# A nanobody on the helical face of a cytochrome c-type biogenesis protein

Target, a cytochrome c-type biogenesis protein from Hyphomonadaceae (possibly one domain of it): MLRTLTLACTALSLTPIAHAEDATEAEITARIEYLSQSMHCPDTDNLPIAECDTSWGELTRTTIDALVRAGNSDADIIGYYQTRYGSEVVPEALAESIAE

Starting design, a 119-residue nanobody: QVQLQESGGGLVQSGGSLRLSCAASRNIDSLNLMGWYRQAPGNQRELVASIYSFGYTRYVDSVKGRFTISRDIAENTVYLQMNSLNPEDTAVYYCKGIEDSLDRPDEYWGKGTQVTVSS

Predicted starting complex, target first:
Amino acid sequence: MLRTLTLACTALSLTPIAHAEDATEAEITARIEYLSQSMHCPDTDNLPIAECDTSWGELTRTTIDALVRAGNSDADIIGYYQTRYGSEVVPEALAESIAE
Amino acid sequence: QVQLQESGGGLVQSGGSLRLSCAASRNIDSLNLMGWYRQAPGNQRELVASIYSFGYTRYVDSVKGRFTISRDIAENTVYLQMNSLNPEDTAVYYCKGIEDSLDRPDEYWGKGTQVTVSS
């Protein structure tokens, strides 16, 4: 009885951070879209990765999707692409926003 | 330049199992994405399963729960364990690898291995 009543604590014990436990497919999809729109397709006029129709673009969109679903933060994913490709893919303003 | 060689295909009865192997000629740590594709006669080649170098896996819905992709880095080999096979799984199975270097990605394909599932 009391255990069932304390289930009102399923807002999870302490943690006001139910975000990772309550993440929806919509929230995951929004992160993937954000990352794909914020970073650029190389050798273009800053075309977003979301619109990059090359083999690299296709790989990169699926890799971003996989990295998000594997539990990586946006900062970690942006940092990964910054390390590999630099400002051609990760705009400097975006890179600075994750440096803090 | 990576060479991929599939093996393990053959004829199997419905409900049976097969394990496909894809041996790479070089260290697969440099292959950010490896996967299995299949093509039945008259159809387009379709993704079956893929595995990223960081371990994340994907499957097409028709094989979820029946097929398992895995890799053995020490042997430079990717496997596809196929259980509960049915005739609709009959196809040529191809191994694909993508090397995502500091240059642009390169794609590598095996020559394919035939899988035939009899009823």

## The site and the starting loops

Both chains were numbered sequentially from their first residue, so the nanobody numbers follow no antibody scheme. Structures and rankings alike came from computation; nothing here was measured, and whether any of these designs binds is unknown.

The site on the target was mostly helical. Ser55, Trp56, Leu59, Thr62, Thr63, Asp65, Ala66, Leu67, Arg69 and Ala70 formed one run, Arg84 and Tyr85 sat on another helical stretch, and Pro42 and Asp43 lay in loops. The surface therefore mixed greasy patches with charged residues of both signs.

In the starting design, CDR2 covered the Thr62 to Arg69 stretch. Binder Tyr52 hydrogen-bonded to target Thr62 and lay against Thr63 and Ala66; binder Phe54 and Tyr56 shared Ala66, reaching Leu67 and Arg69 respectively. Binder Arg58 formed a salt bridge with target Asp65, though target Arg69, of like charge, was close by. From CDR1, Leu33 met target Leu59. In CDR3, Ile98 and Pro105 also met Leu59, Pro105 touched Trp56 as well, Leu102 lay on Arg84, and Asp100 paired with Arg84 while hydrogen-bonding to Tyr85.

## CDR3 beside Trp56 and Leu59

The first design carried p.Pro105Val. Pro105 of the binder, late in CDR3, had rested against target Trp56 and Leu59.

It ranked better than the starting design and became the working design, with Val105 carried forward. The valine kept both neighbors and added target Ser55. A likely reason is that valine's branched, nonpolar side chain suited this greasy pocket edge.

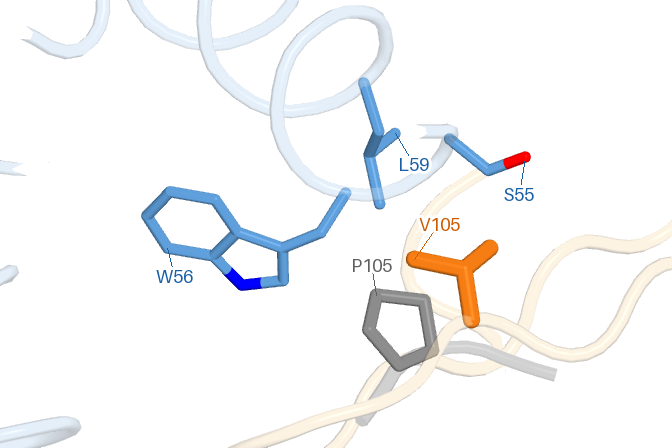
Close-up of p.Pro105Val with target Ser55, Trp56 and Leu59; the old side chain is gray, the new one orange and the target's residues blue. Dashes in these pictures mark polar contacts in a single prediction; the description keeps to bonds found in a majority of the models.

The next design combined p.Phe54Ile/p.Leu102Val. In the working design, binder Phe54 in CDR2 covered target Ala66 and Leu67, while binder Leu102 in CDR3 now lay on target Tyr85.

Predicted affinity decreased by a wide margin, and the working design stood. The model gave no placement of the variant that could be trusted, so there were no new contacts to read. Both mutations trimmed nonpolar bulk, which may have weakened the packing, but the pair cannot say which one mattered more.

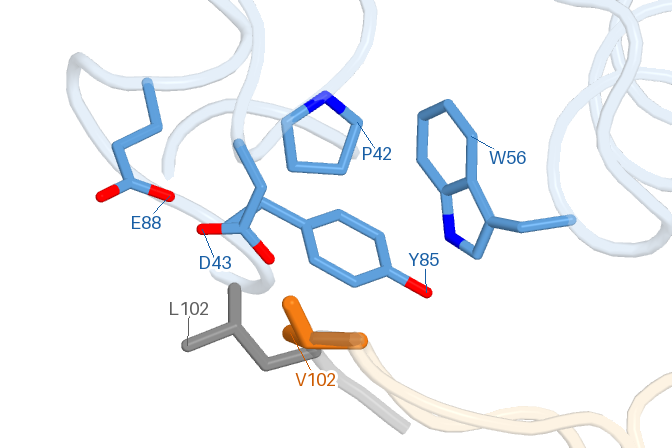
Close-up of p.Leu102Val with target Pro42, Asp43, Trp56, Tyr85 and Glu88.

A triple mutation followed: p.Ser30Asp/p.Asn32Ala/p.Val105Pro. Binder Ser30 in CDR1 had no lasting contact with the target, and its neighbor Asn32 only grazed target Leu59, Thr63, Tyr80 and Arg84. Val105 held Ser55, Trp56 and Leu59.

The design was inferior by the score, so Val105 and the original CDR1 residues stayed. Its pose was too uncertain to interpret. Restoring proline fits the first comparison, in which valine was favored at 105, but the two CDR1 mutations may have contributed too.

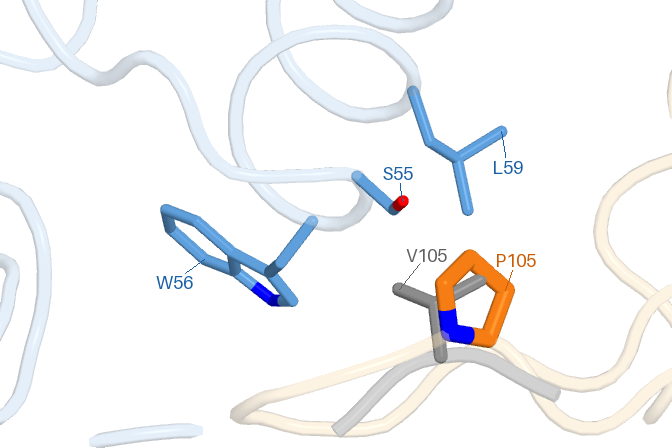
Close-up of p.Val105Pro with target Ser55, Trp56 and Leu59.

## Tyr56, Arg58 and the middle of CDR3

Next came p.Tyr56Phe/p.Ile98Tyr. Binder Tyr56, in CDR2, lay over target Ala66, Arg69 and Ala70; binder Ile98, at the start of CDR3, rested on target Leu59.

The score was essentially unchanged, and neither mutation was carried forward. Phe56 kept all three of its predecessor's contacts, suggesting that the ring mattered more here than the hydroxyl. Tyr98 made only slight contact with Leu59, while binder Arg58 gained a hydrogen bond to the backbone of target Thr62. Small losses and gains may have offset each other.

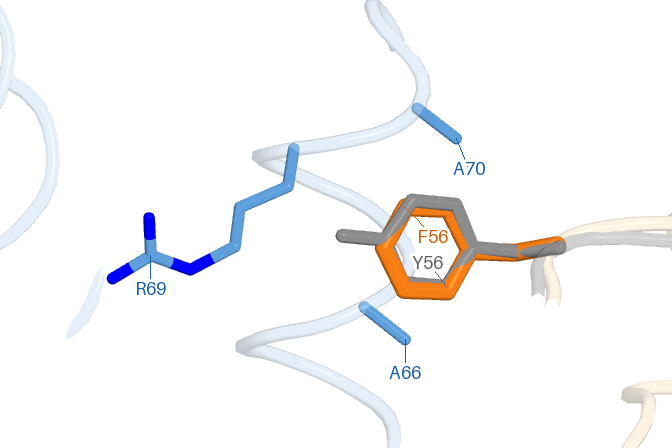
Close-up of p.Tyr56Phe with target Ala66, Arg69 and Ala70.

Three CDR3 mutations were then combined as p.Leu102Thr/p.Asp103Glu/p.Val105Ala. Binder Leu102 lay on target Tyr85, Asp103 sat near target Asp43 with the same negative charge, and Val105 occupied its place by Ser55, Trp56 and Leu59.

This design ranked worse, leaving the working design as it was. No reliable pose emerged. Threonine and alanine offer less nonpolar surface than leucine and valine, and glutamate keeps the negative charge facing Asp43, so any of the three could have contributed.

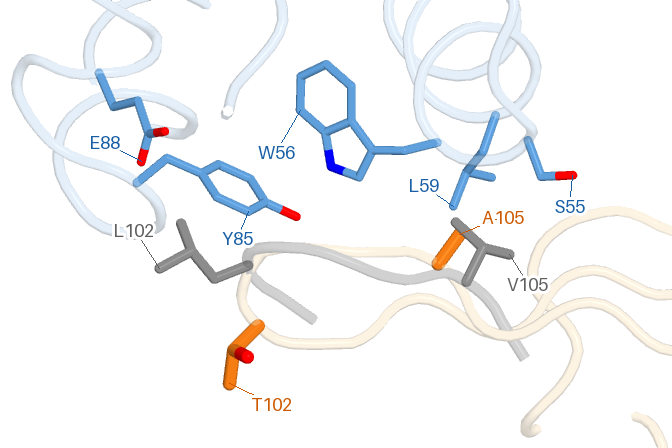
Close-up of p.Val105Ala and p.Leu102Thr with target Ser55, Trp56, Leu59, Tyr85 and Glu88.

The following design carried p.Arg58Leu/p.Leu102Tyr. Binder Arg58, at the far end of CDR2, made a salt bridge with target Asp65 and sat close to the like-charged Arg69. Leu102 still lay on target Tyr85.

Predicted affinity decreased, and both original residues were kept. The variant's position on the target remained unclear. Leucine cannot replace arginine's charge opposite Asp65, a plausible cost, although the larger residue at 102 was changed at the same time.

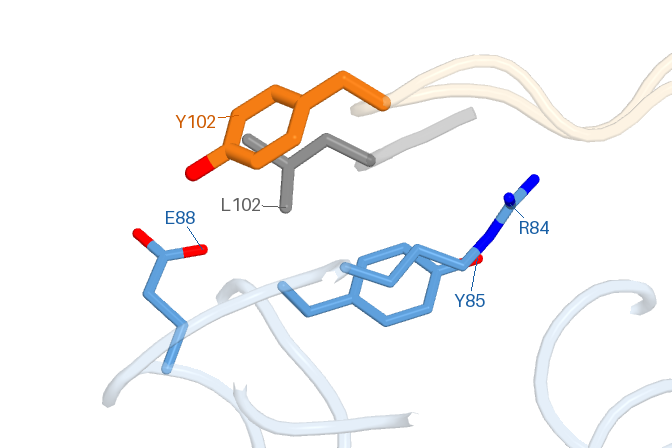
Close-up of p.Leu102Tyr, the variant laid onto the working design's pose, with target Arg84, Tyr85 and Glu88.

## Position 100 beside Arg84 and Tyr85

A single mutation, p.Asp100Gly, came next. In mid-CDR3, binder Asp100 lay against target Leu59, made a salt bridge with Arg84 and hydrogen-bonded to Tyr85; its backbone also hydrogen-bonded to Arg84.

The glycine design was inferior by the score, and Asp100 stayed. The model could not place it with confidence. Since this was the only change, the loss belongs to it, probably because glycine has no side chain with which to pair with Arg84.

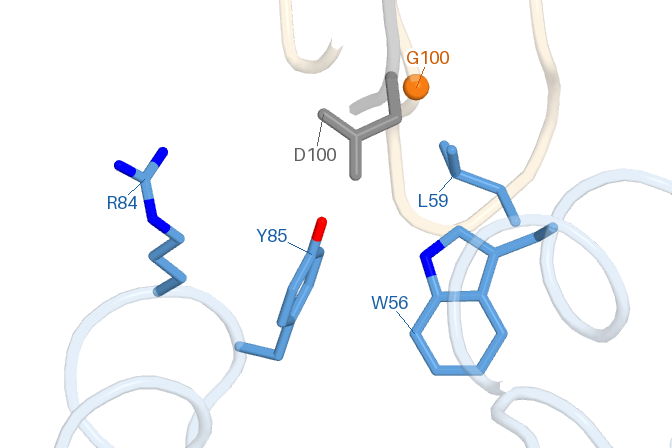
Close-up of p.Asp100Gly with target Trp56, Leu59, Arg84 and Tyr85.

The same position changed again in p.Tyr52Phe/p.Asp100Glu. Binder Tyr52, in CDR2, lay on target Thr63 and Ala66, its starting hydrogen bonds to Thr62 no longer present in the working design. Asp100 had the contacts just described.

This design ranked better, and both mutations entered the working design. Phe52 covered Thr62, Thr63 and Ala66. Glu100 spread over target Trp56, Leu59 and Tyr85, with hydrogen bonds to Trp56 and Tyr85; its backbone bond to Arg84 persisted, but the salt bridge was not seen in this pose. Glutamate's extra length may have helped it reach Trp56, though the two mutations were never separated.

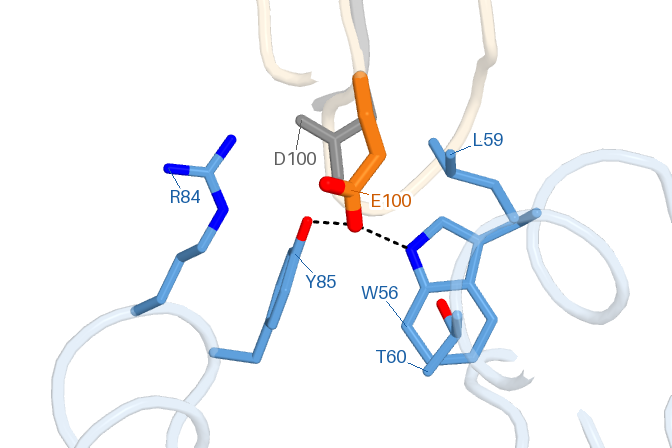
Close-up of p.Asp100Glu with target Trp56, Leu59, Thr60, Arg84 and Tyr85.

## CDR1 and the CDR2 patch over Ala66

The mutation p.Asp29Ser was tested alone. Binder Asp29, in CDR1, had no steady contact with the target.

The ranking barely moved, and Asp29 was retained for the moment. Ser29 made no steady contact either, which fits a position lying outside the interface.

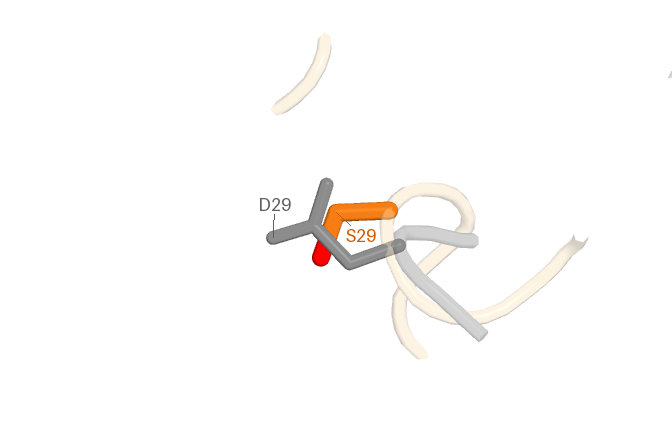
Close-up of p.Asp29Ser, with no target residue close enough to be drawn.

Attention then moved to CDR2 with p.Phe54Glu. Binder Phe54 lay across target Thr63, Ala66 and Leu67.

Predicted affinity decreased sharply, and Phe54 stayed. The variant had no dependable pose. With one mutation, the attribution is clear: a charged side chain was probably a poor substitute for an aromatic ring against Ala66 and Leu67.

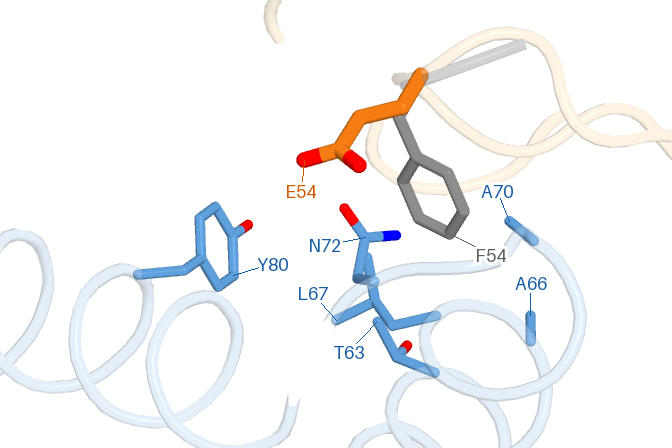
Close-up of p.Phe54Glu, the variant laid onto the working design's pose, with target Thr63, Ala66, Leu67, Ala70, Asn72 and Tyr80.

Next was p.Tyr56Pro/p.Arg58Trp/p.Glu100Val. Binder Tyr56 lay over target Ala66, Arg69 and Ala70, Arg58 paired with Asp65, and Glu100 joined Trp56, Leu59, Tyr85 and Arg84.

The triple mutant ranked far worse, and nothing from it was kept. Again the predicted pose was not reliable. Together the changes removed an aromatic ring and two charges from the interface, but their separate costs cannot be told apart.

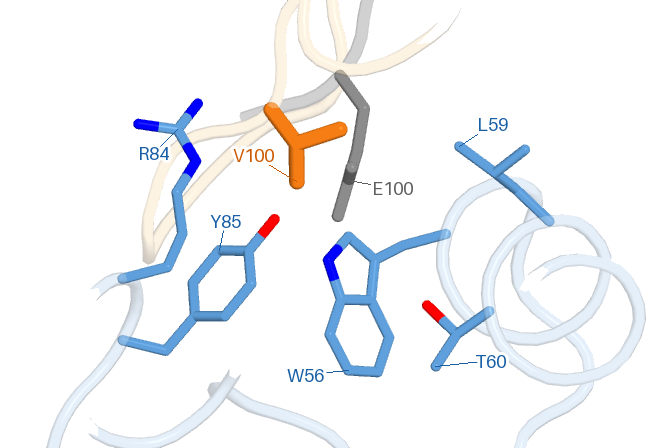
Close-up of p.Glu100Val with target Trp56, Leu59, Thr60, Arg84 and Tyr85.

## CDR1, position 103 and the CDR2 rings

The next design joined p.Asp29Ser/p.Leu33Val/p.Asp103Leu. Asp29 remained without steady target contact, Leu33 of CDR1 lightly touched target Leu59, and Asp103 of CDR3 lightly touched target Asp43.

It was superior by a large margin, and all three mutations were carried forward. Leu103 now lay on target Pro42, Trp56 and Tyr85, and binder Asn32 settled on Leu59. Val33 touched Leu59 as lightly as before, and Ser29 still touched nothing steadily. In exchange, Phe52 lost Thr63 and Leu102 lost Tyr85. Replacing an acid near Asp43 with a nonpolar side chain is the likeliest source of the gain, since Ser29 alone had been neutral, but Val33 was not tested separately.

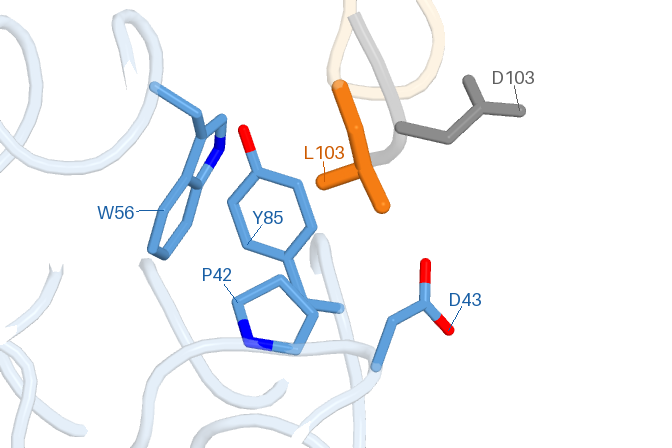
Close-up of p.Asp103Leu with target Pro42, Asp43, Trp56 and Tyr85.

Two CDR2 rings were then changed in p.Phe54Trp/p.Tyr56Lys. Binder Phe54 covered target Ala66, Leu67 and Ala70; Tyr56 covered Ala66, Arg69 and Ala70.

The design ranked far worse, and both rings stayed. No pose was secure enough to compare. Lysine would bring a positive charge near target Arg69, a probable penalty, while the effect of the larger tryptophan remains unresolved.

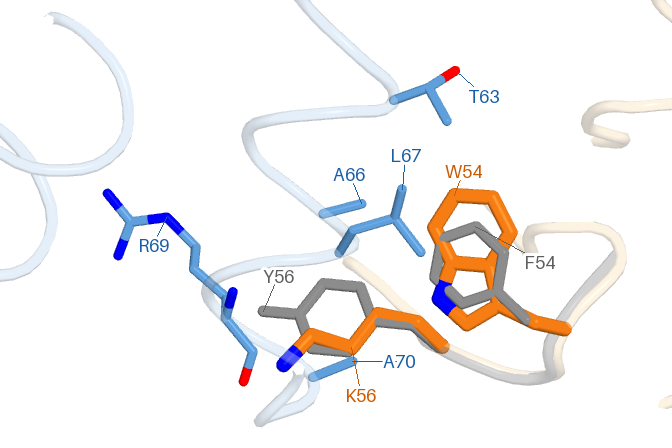
Close-up of p.Phe54Trp and p.Tyr56Lys, the variant laid onto the working design's pose, with target Thr63, Ala66, Leu67, Arg69 and Ala70.

## Arg58 beside Asp65, and neighbors of Leu59

The mutation p.Arg58Phe was made alone. Binder Arg58 still held its salt bridge with target Asp65, with Arg69 nearby.

Predicted affinity decreased, so the arginine remained. Phe58 found no steady contact on the target. Loss of the charge pair with Asp65 is the simplest explanation.

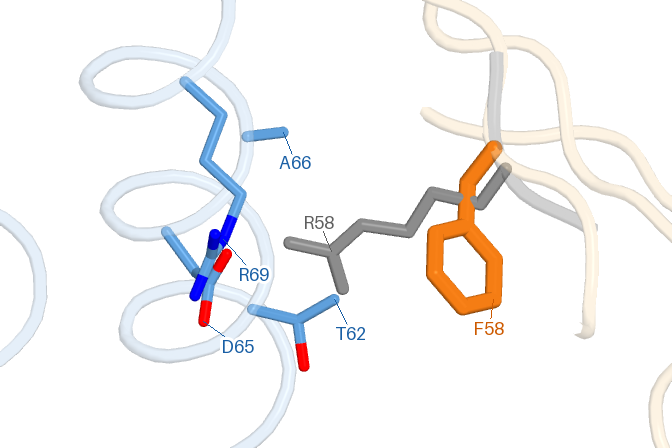
Close-up of p.Arg58Phe with target Thr62, Asp65, Ala66 and Arg69.

Another change at that position came in p.Arg58Tyr/p.Leu103Ile. Arg58 had the same salt bridge, and Leu103 lay on target Pro42, Trp56 and Tyr85.

This design was inferior by the score, and neither mutation was kept. Tyr58 had no steady contact, whereas Ile103 retained all three of leucine's. The contacts therefore point toward the lost charge pair at 58, without excluding a cost at 103.

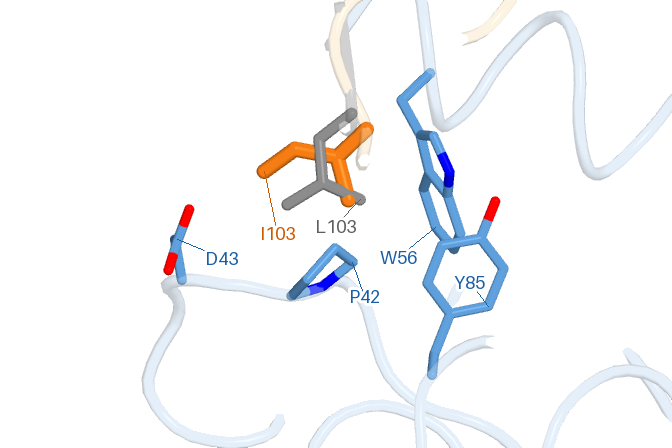
Close-up of p.Leu103Ile with target Pro42, Asp43, Trp56 and Tyr85.

Isoleucine appeared again in p.Asn32Gln/p.Leu103Ile. Binder Asn32 lay on target Leu59, and Leu103 had its three neighbors.

The design ranked worse, and the working design was unchanged. Gln32 lost steady contact, and Ile103 kept Pro42 and Trp56 but not Tyr85. The backbone of Leu102 gained a hydrogen bond to Tyr85, evidently not enough to compensate. Lost packing at either position could explain the result.

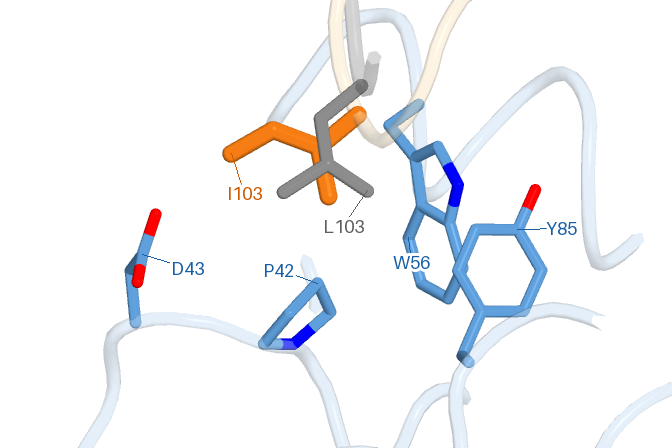
Close-up of p.Leu103Ile, made alongside p.Asn32Gln, with target Pro42, Asp43, Trp56 and Tyr85.

## The finished design

The best design overall was the one that brought in Ser29, Val33 and Leu103, on top of Val105, Phe52 and Glu100. It ranked far better than the starting design, and its modelled interface was confident. In that pose Glu100 again made a salt bridge with target Arg84.

Final design: QVQLQESGGGLVQSGGSLRLSCAASRNISSLNVMGWYRQAPGNQRELVASIFSFGYTRYVDSVKGRFTISRDIAENTVYLQMNSLNPEDTAVYYCKGIEESLLRVDEYWGKGTQVTVSS

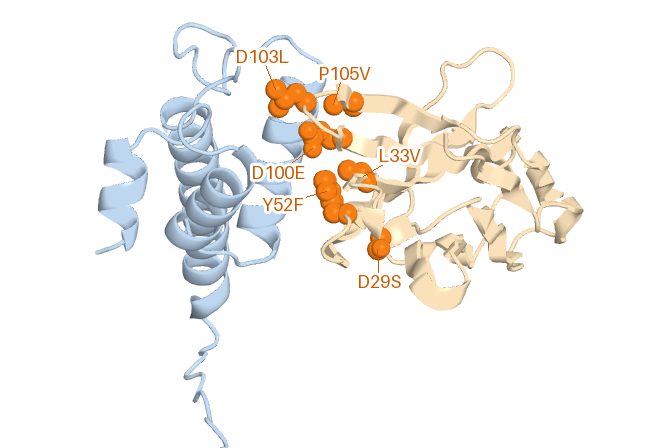
The whole final complex, with the target pale blue, the binder pale orange and the side chains that differ from the start shown as orange spheres.

## What this target wants from a binder

The predictions favored an aromatic patch in CDR2 over the target's Ala66. Phenylalanine at 54 was the firmest requirement: glutamate alone was heavily penalized, and designs with isoleucine or tryptophan there also fell far, though each carried a second mutation. Position 56 appeared to want a ring, with phenylalanine tolerated in a paired test. Phenylalanine at 52 came with a gain, but not in isolation.

Arginine at 58 was favored opposite target Asp65. Phenylalanine alone ranked worse, as did every combination replacing the arginine with leucine, tryptophan or tyrosine.

In CDR3, an acid at 100 suited Arg84 and Tyr85; glycine was worse, and glutamate arrived with an improvement. Valine was preferred to proline at 105, near Trp56. Leucine at 103 probably suited Pro42, Trp56 and Tyr85, while isoleucine appeared only in designs that ranked worse, always with another change.

The predictions therefore advise against placing acid on the Ala66 patch, giving up the charge partners of Asp65 and Arg84, or setting a negative charge beside Asp43. Position 29 seemed free to vary between aspartate and serine, whereas the separate contributions of 32, 33 and 102 remain open.